# An antibody Fv against a TetR C-terminal domain

A helical glutamate, with heavy-chain loops gathered around it, is the landmark of this site. It belongs to our target, the Transcriptional regulator TetR C-terminal Firmicutes type domain-containing protein from Bacillales. All structures and outcomes here are computed, so experiments might tell a different story.

Target: MNELRKLCASAAELDFKEGNVIWFKYFESNYLFFSTMLTSKGASAFRSKFLELVIEELKGEVNITEGKNQGLSKDVILTFFGSAIVGVVESYFTKGIPDPPHVAAEQLGILLDRNL

Starting Fv: VH: DVQLQESGPSLVKPSQTLSLTCSVTGDSISFRRWSWIRKFPGNRLEYMGYVKRSGGTKYNPSLKSRISITRDTSKNQYYLDLNSVTTEDTATYYCANGQLNYWGQGTLVTVSA VL: DIVLTQSPATLSVTPGNSVSLSCRASQSIILFLHWYQQKSHESPRLLIKYADERASGIPSRFRGRGRGTRFRLSINSVETEDFGMYFCQQSMAGRYTFGGGTKLEIK

H: and L: mark the binder's heavy and light chains, each numbered sequentially; unprefixed residues belong to the target. The landmark, E13, initially pairs with H:K52 and hydrogen-bonds to H:Y50. The light chain covers L7, I22 and Y26, with L:D52 pairing with K25. Each step modifies the incumbent, the best design so far.

## Step 1. Light-chain loops

We mutate I to Y at position L:30, Y to L at L:50 and M to E at L:92. The result is expected to be a weaker binder, and the starting design stays.

The original residues pack against E3, L7 and Y26 (L:I30), E18 and I22 (L:Y50), and K6 (L:M92). Leucine cannot reproduce the tyrosine's hydrogen bond to E18, but the variant has no reliable pose, so the cause is uncertain.

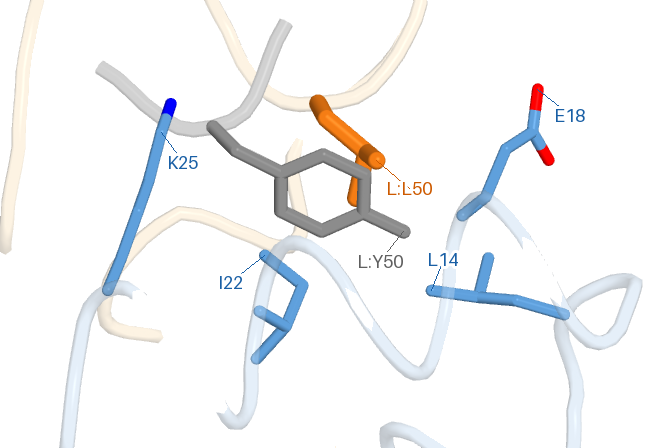
Y to L at L:50 near E18, I22 and K25, with the old side chain gray, the new one orange and target residues blue. Only one of the repeated predictions is pictured each time, with dashes for its possible hydrogen bonds; some don't hold up in repeat predictions, and the text doesn't count them.

## Step 2. Both chains

The mutations are R to I at position H:33, L to F at L:31, F to L at L:32 and M to L at L:92. Together they are predicted to be strongly beneficial, and the variant becomes the incumbent.

H:I33 keeps the packing on L14 and trades the arginine's E13 contacts for a backbone hydrogen bond to D15. The ring of L:F31 reaches beyond I22 to K25 and Y26. L:L32 keeps I22 but releases L7 and S10, while L:L92 only grazes K6 and S10. Nonpolar side chains may fit better in this arrangement, though no single mutation can take the credit.

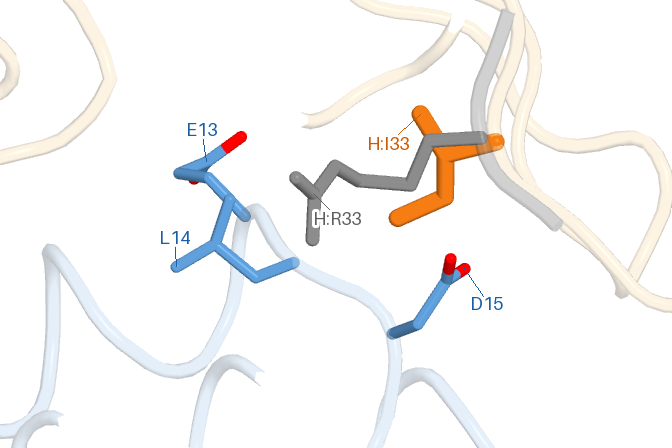
R to I at H:33 near E13, L14 and D15, with the old binder laid onto the new pose.

## Step 3. CDR-L3

S to D at position L:91 is favored by the calculation and is carried forward.

The serine brushes S10, and the aspartate brushes S10 and L14, so the benefit is probably indirect. Elsewhere, H:R32 gains a salt bridge to D113, H:Q99 hydrogen-bonds to E18, and H:K52 replaces H:K58 as the partner of E13. L:E53 loses a hydrogen bond to H102.

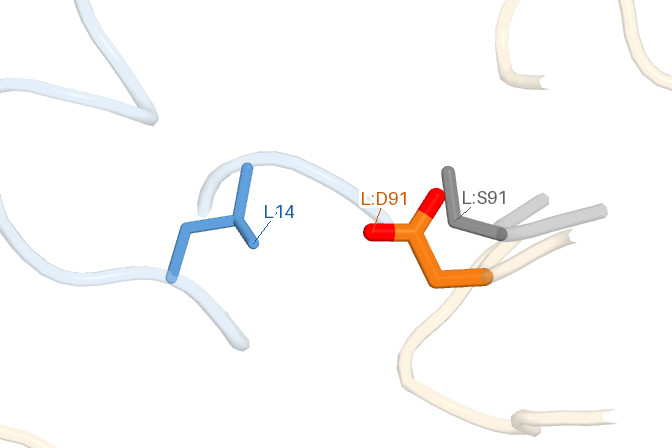
S to D at L:91 beside L14.

## Step 4. CDR-H2 and the light chain

Next come K to Y at position H:58, L to I at L:32, Y to V at L:50 and L to W at L:92. The calculation disfavors this set, and we discard it.

L:W92 adds packing on E3, K6 and L7, and L:I32 still meets I22. However, L:V50 retains only K25, giving up the tyrosine's contacts with E18, V21 and I22. H:Y58 makes no lasting contact, the pose shifts, and E13 loses its bonds to H:Y50 and H:K52. These losses plausibly outweigh the new packing.

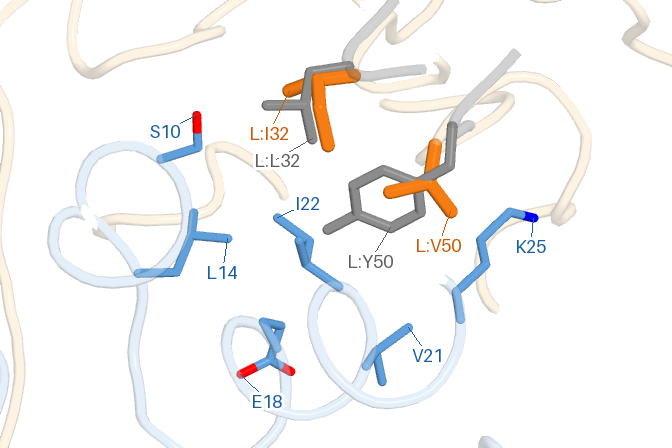
Y to V at L:50 and L to I at L:32 near E18, V21, I22 and K25.

## Step 5. CDR-H1 and the CDR3 loops

Changing I to R at position H:33, Q to S at H:99, L to M at L:92 and A to G at L:93 is predicted to be deleterious. The incumbent stands.

H:R33 reaches E13 again and L:M92 packs on K6. But the shorter H:S99 loses the hydrogen bond to E18, as does L:Y50, and glycine has no side chain to rest on A9. Salt bridges to K25 and E3 also disappear, so the cost may be spread widely.

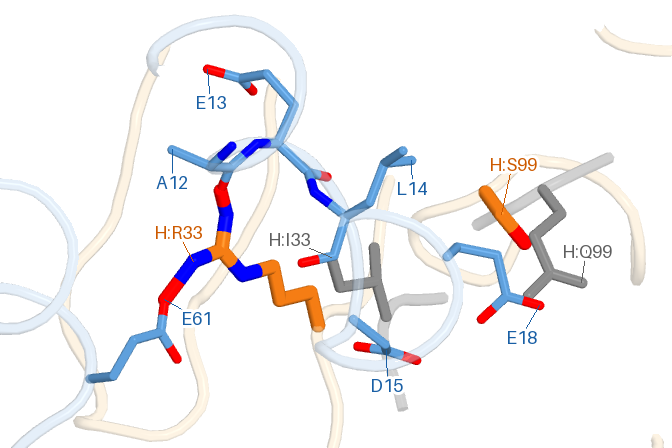
I to R at H:33 and Q to S at H:99 near E13, L14, D15 and E18.

## Step 6. CDR-H2, CDR-L1 and CDR-L2

With K to S at position H:52, I to L at L:30 and Y to V at L:50, the design is expected to be a much weaker binder and is dropped.

No dependable pose emerges. Serine cannot replace the lysine's salt bridge to E13, nor valine the tyrosine's hydrogen bond to E18. Leucine also reshapes the side chain facing E3 and L7. Any of these could contribute.

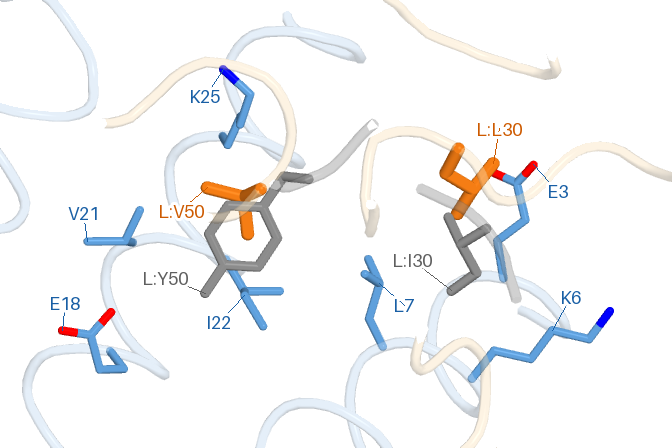
Y to V at L:50 and I to L at L:30 near E3, L7, E18 and I22.

## Step 7. CDR-L1 and CDR-L3

We combine I to V at position L:30, F to L at L:31, A to T at L:93 and Y to R at L:96. The calculation strongly disfavors the combination, leaving the incumbent in place.

L:V30 still packs on E3 and L7, but L:L31 merely skims K25 where phenylalanine covers I22, K25 and Y26. L:T93 loses A9, and L:R96, like the tyrosine, is marginal. Thinner packing is a likely cause, along with the lost bonds from H:K52 to E13 and L:Y50 to E18.

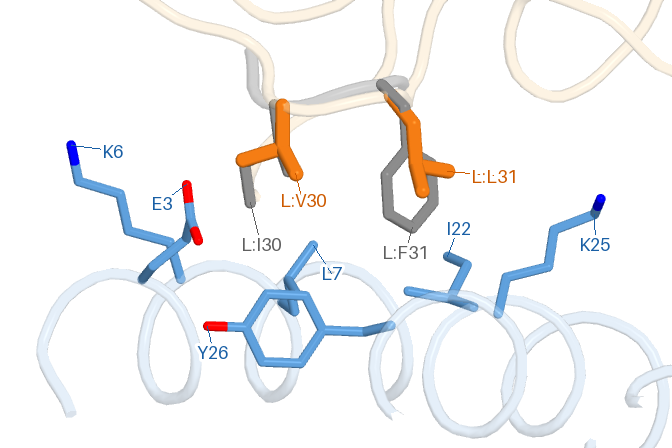
I to V at L:30 and F to L at L:31 near L7, I22, K25 and Y26.

## Step 8. CDR-L1 and CDR-L2

F to D at position L:31, L to M at L:32 and D to W at L:52 are together predicted to be highly deleterious. None is kept.

The variant cannot be placed with confidence, so we reason from the incumbent. Aspartate would put a charge against nonpolar I22, which L:L32 also contacts, and tryptophan would remove a salt bridge to K25.

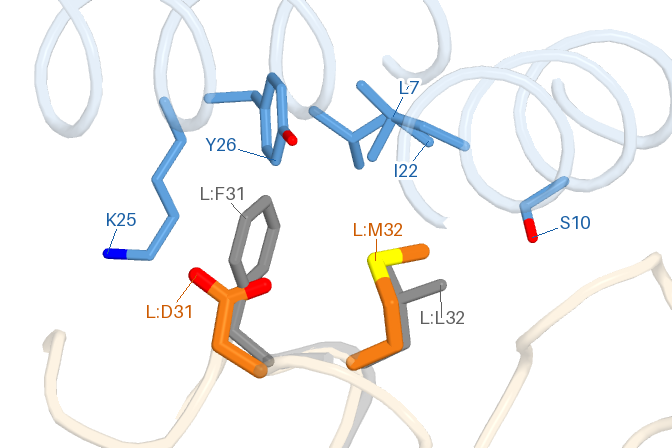
F to D at L:31 and L to M at L:32 near I22, K25 and Y26, with the variant laid onto the earlier pose.

## Step 9. CDR-H2, CDR-L1 and CDR-L3

The variant with G to R at position H:56, I to V at L:29 and A to M at L:93 is expected to be a stronger binder. It takes over as the incumbent.

Neither H:56 nor L:29 holds a steady target contact, before or after. L:M93 keeps the A9 packing and the backbone hydrogen bond to S10 while extending to K6. Meanwhile H:K52 engages E61 and the A12 backbone, and L:E53 regains its bond to H102, though H:Q99 loses its bond to E18. Methionine offers the most direct explanation, but it is not tested alone.

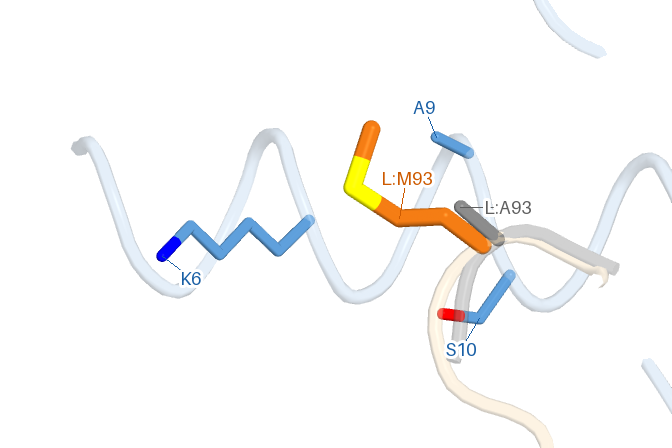
A to M at L:93 near K6, A9 and S10.

## Step 10. CDR-L1

On its own, I to V at position L:30 is disfavored by the calculation, so isoleucine stays.

Valine, one carbon smaller, keeps E3 and L7 but no longer reaches Y26, and L:M93 slips off K6. Neighboring residues gain packing on L7, apparently without making up the difference.

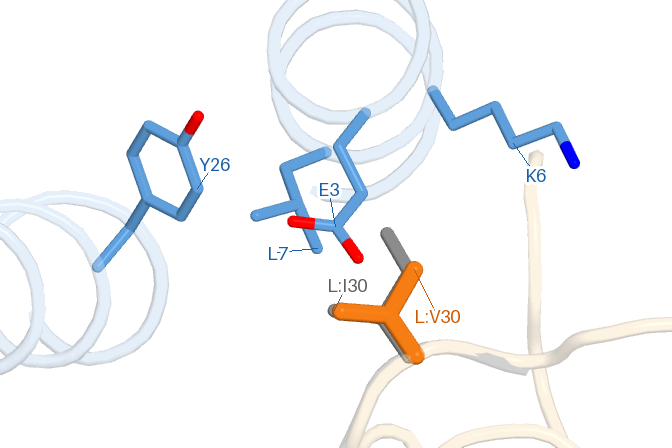
I to V at L:30 near E3, L7 and Y26.

## Step 11. CDR-L1

F to M at position L:31 is predicted to be neutral and is not adopted.

Methionine keeps I22 while giving up K25 and Y26. This suggests that nonpolar packing on I22 matters more here than the ring itself.

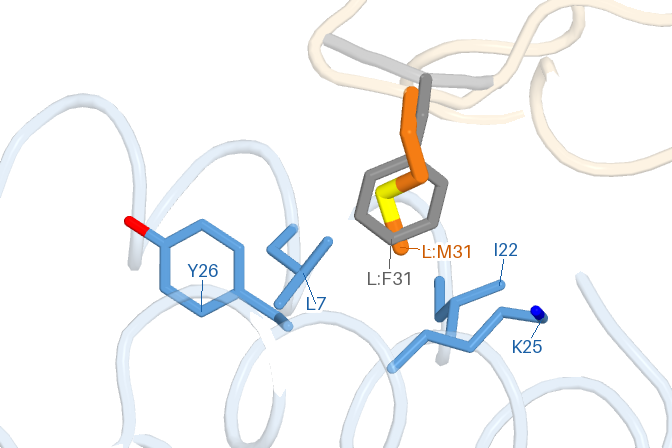
F to M at L:31 near I22, K25 and Y26.

## Step 12. CDR-H1

For F to M at position H:31, the calculation shows no real preference, and phenylalanine remains.

A glancing contact with D15 gives way to packing on D113. Neither side chain can pair with an aspartate's charge, which may explain the indifference.

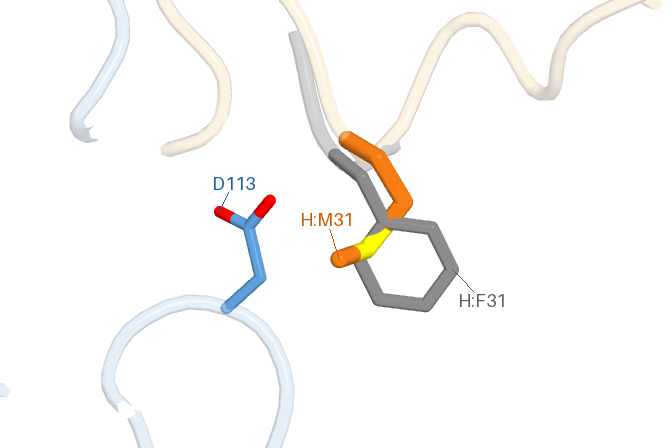
F to M at H:31 beside D113.

## Step 13. CDR-H1, CDR-L1 and CDR-L3

Mutating I to T at position H:33, F to R at L:31 and Y to E at L:96 is expected to give a far weaker binder. We keep the incumbent.

H:T33 adds a hydrogen bond to D15 but loses the packing on L14 and D15. L:R31 abandons the ring's contacts and brings a positive charge close to K25, while L:E96 loses the tyrosine's faint contact. Repulsion and lost packing probably outweigh the added bond.

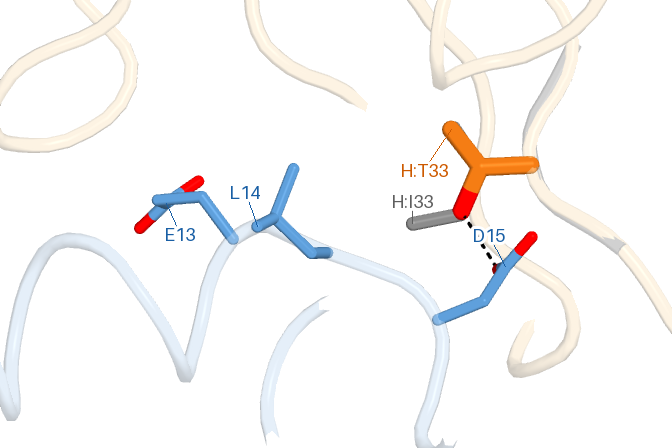
I to T at H:33 near E13, L14 and D15.

## Step 14. CDR-H3

The calculation disfavors Q to R at position H:99, so glutamine is retained.

Both residues pack on E18. Arginine might seem a natural partner for glutamate, yet the new salt bridge to E18 comes from L:K49 instead. The contacts do not explain this outcome.

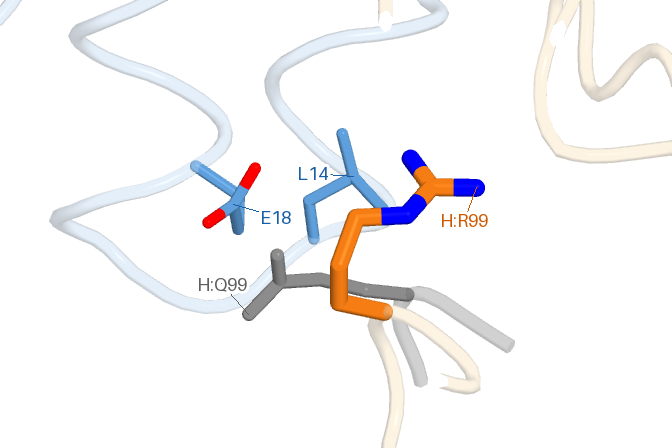
Q to R at H:99 near L14 and E18.

## Step 15. CDR-L2

E to H at position L:53 is predicted to be deleterious and is rejected.

Glutamate forms a salt bridge to K25 and a hydrogen bond to H102. Histidine, mostly uncharged, keeps only the packing on H102. The negative charge appears valuable here, since bonds gained elsewhere, to E61 and E18, do not compensate.

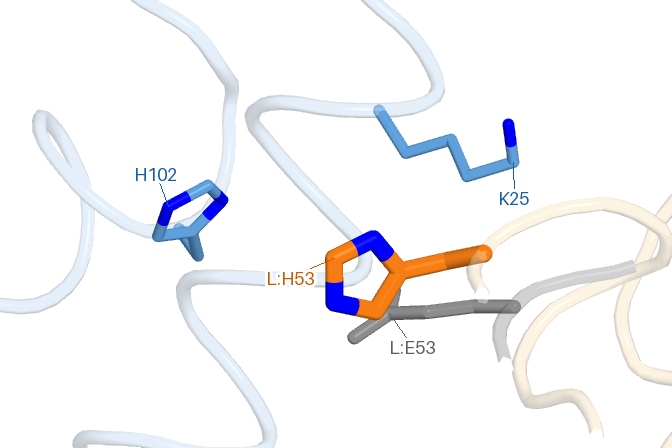
E to H at L:53 near K25 and H102.

## Step 16. CDR-H2

With R to L at position H:53, we expect a weaker binder, and arginine stays.

Arginine packs on F16, pairs with D113 and hydrogen-bonds to the L116 backbone. Leucine does none of this and only brushes E61. H:R32 and H:I33 lose contacts too, suggesting that the arginine steadies this whole edge.

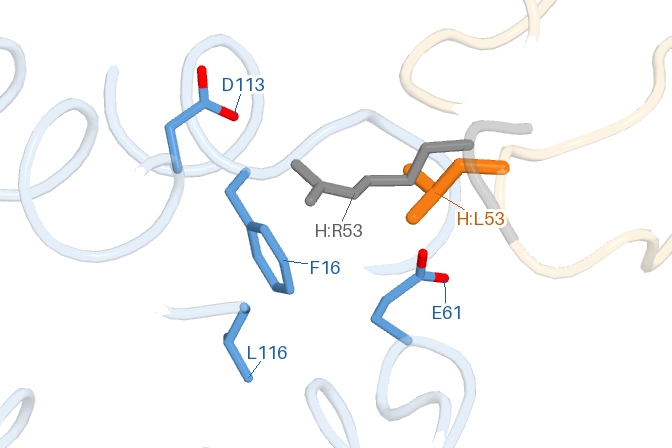
R to L at H:53 near F16, E61, D113 and L116.

## What the target wants

The best design carries the mutations of steps 2, 3 and 9. It is predicted to be a much stronger binder than the start, with a confidently modelled interface.

Final Fv: VH: DVQLQESGPSLVKPSQTLSLTCSVTGDSISFRIWSWIRKFPGNRLEYMGYVKRSGRTKYNPSLKSRISITRDTSKNQYYLDLNSVTTEDTATYYCANGQLNYWGQGTLVTVSA VL: DIVLTQSPATLSVTPGNSVSLSCRASQSVIFLLHWYQQKSHESPRLLIKYADERASGIPSRFRGRGRGTRFRLSINSVETEDFGMYFCQQDLMGRYTFGGGTKLEIK

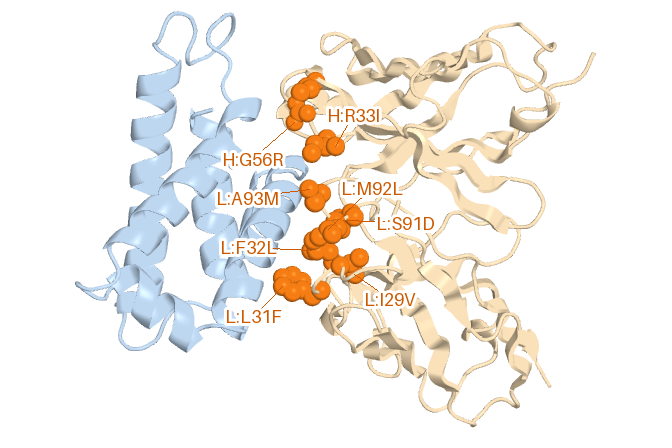
The final complex, with the target pale blue, the binder pale orange and side chains that differ from the start as orange spheres.

On the heavy chain, the predictions favor positive charge toward the target's acidic residues: H:R53 and H:R32 at D113, and H:K52 at E61. H:Y50 hydrogen-bonds to E13, H:I33 covers L14, and glutamine is preferred to arginine at H:99.

On the light chain, they favor nonpolar packing along the helices: isoleucine at L:30, phenylalanine or methionine at L:31, and L:L32 and L:M93 as parts of successful combinations. K25 is met by the acidic L:E53 and L:D52, and L:Y50 links E18 to the V21 and I22 surface. Aspartate at L:91 is favored despite little direct contact.

Single mutations argue against shortening L:30 or removing the charge at H:53 or L:53. Combined mutations argue, less conclusively, against charging L:31 or replacing L:Y50 with an aliphatic residue.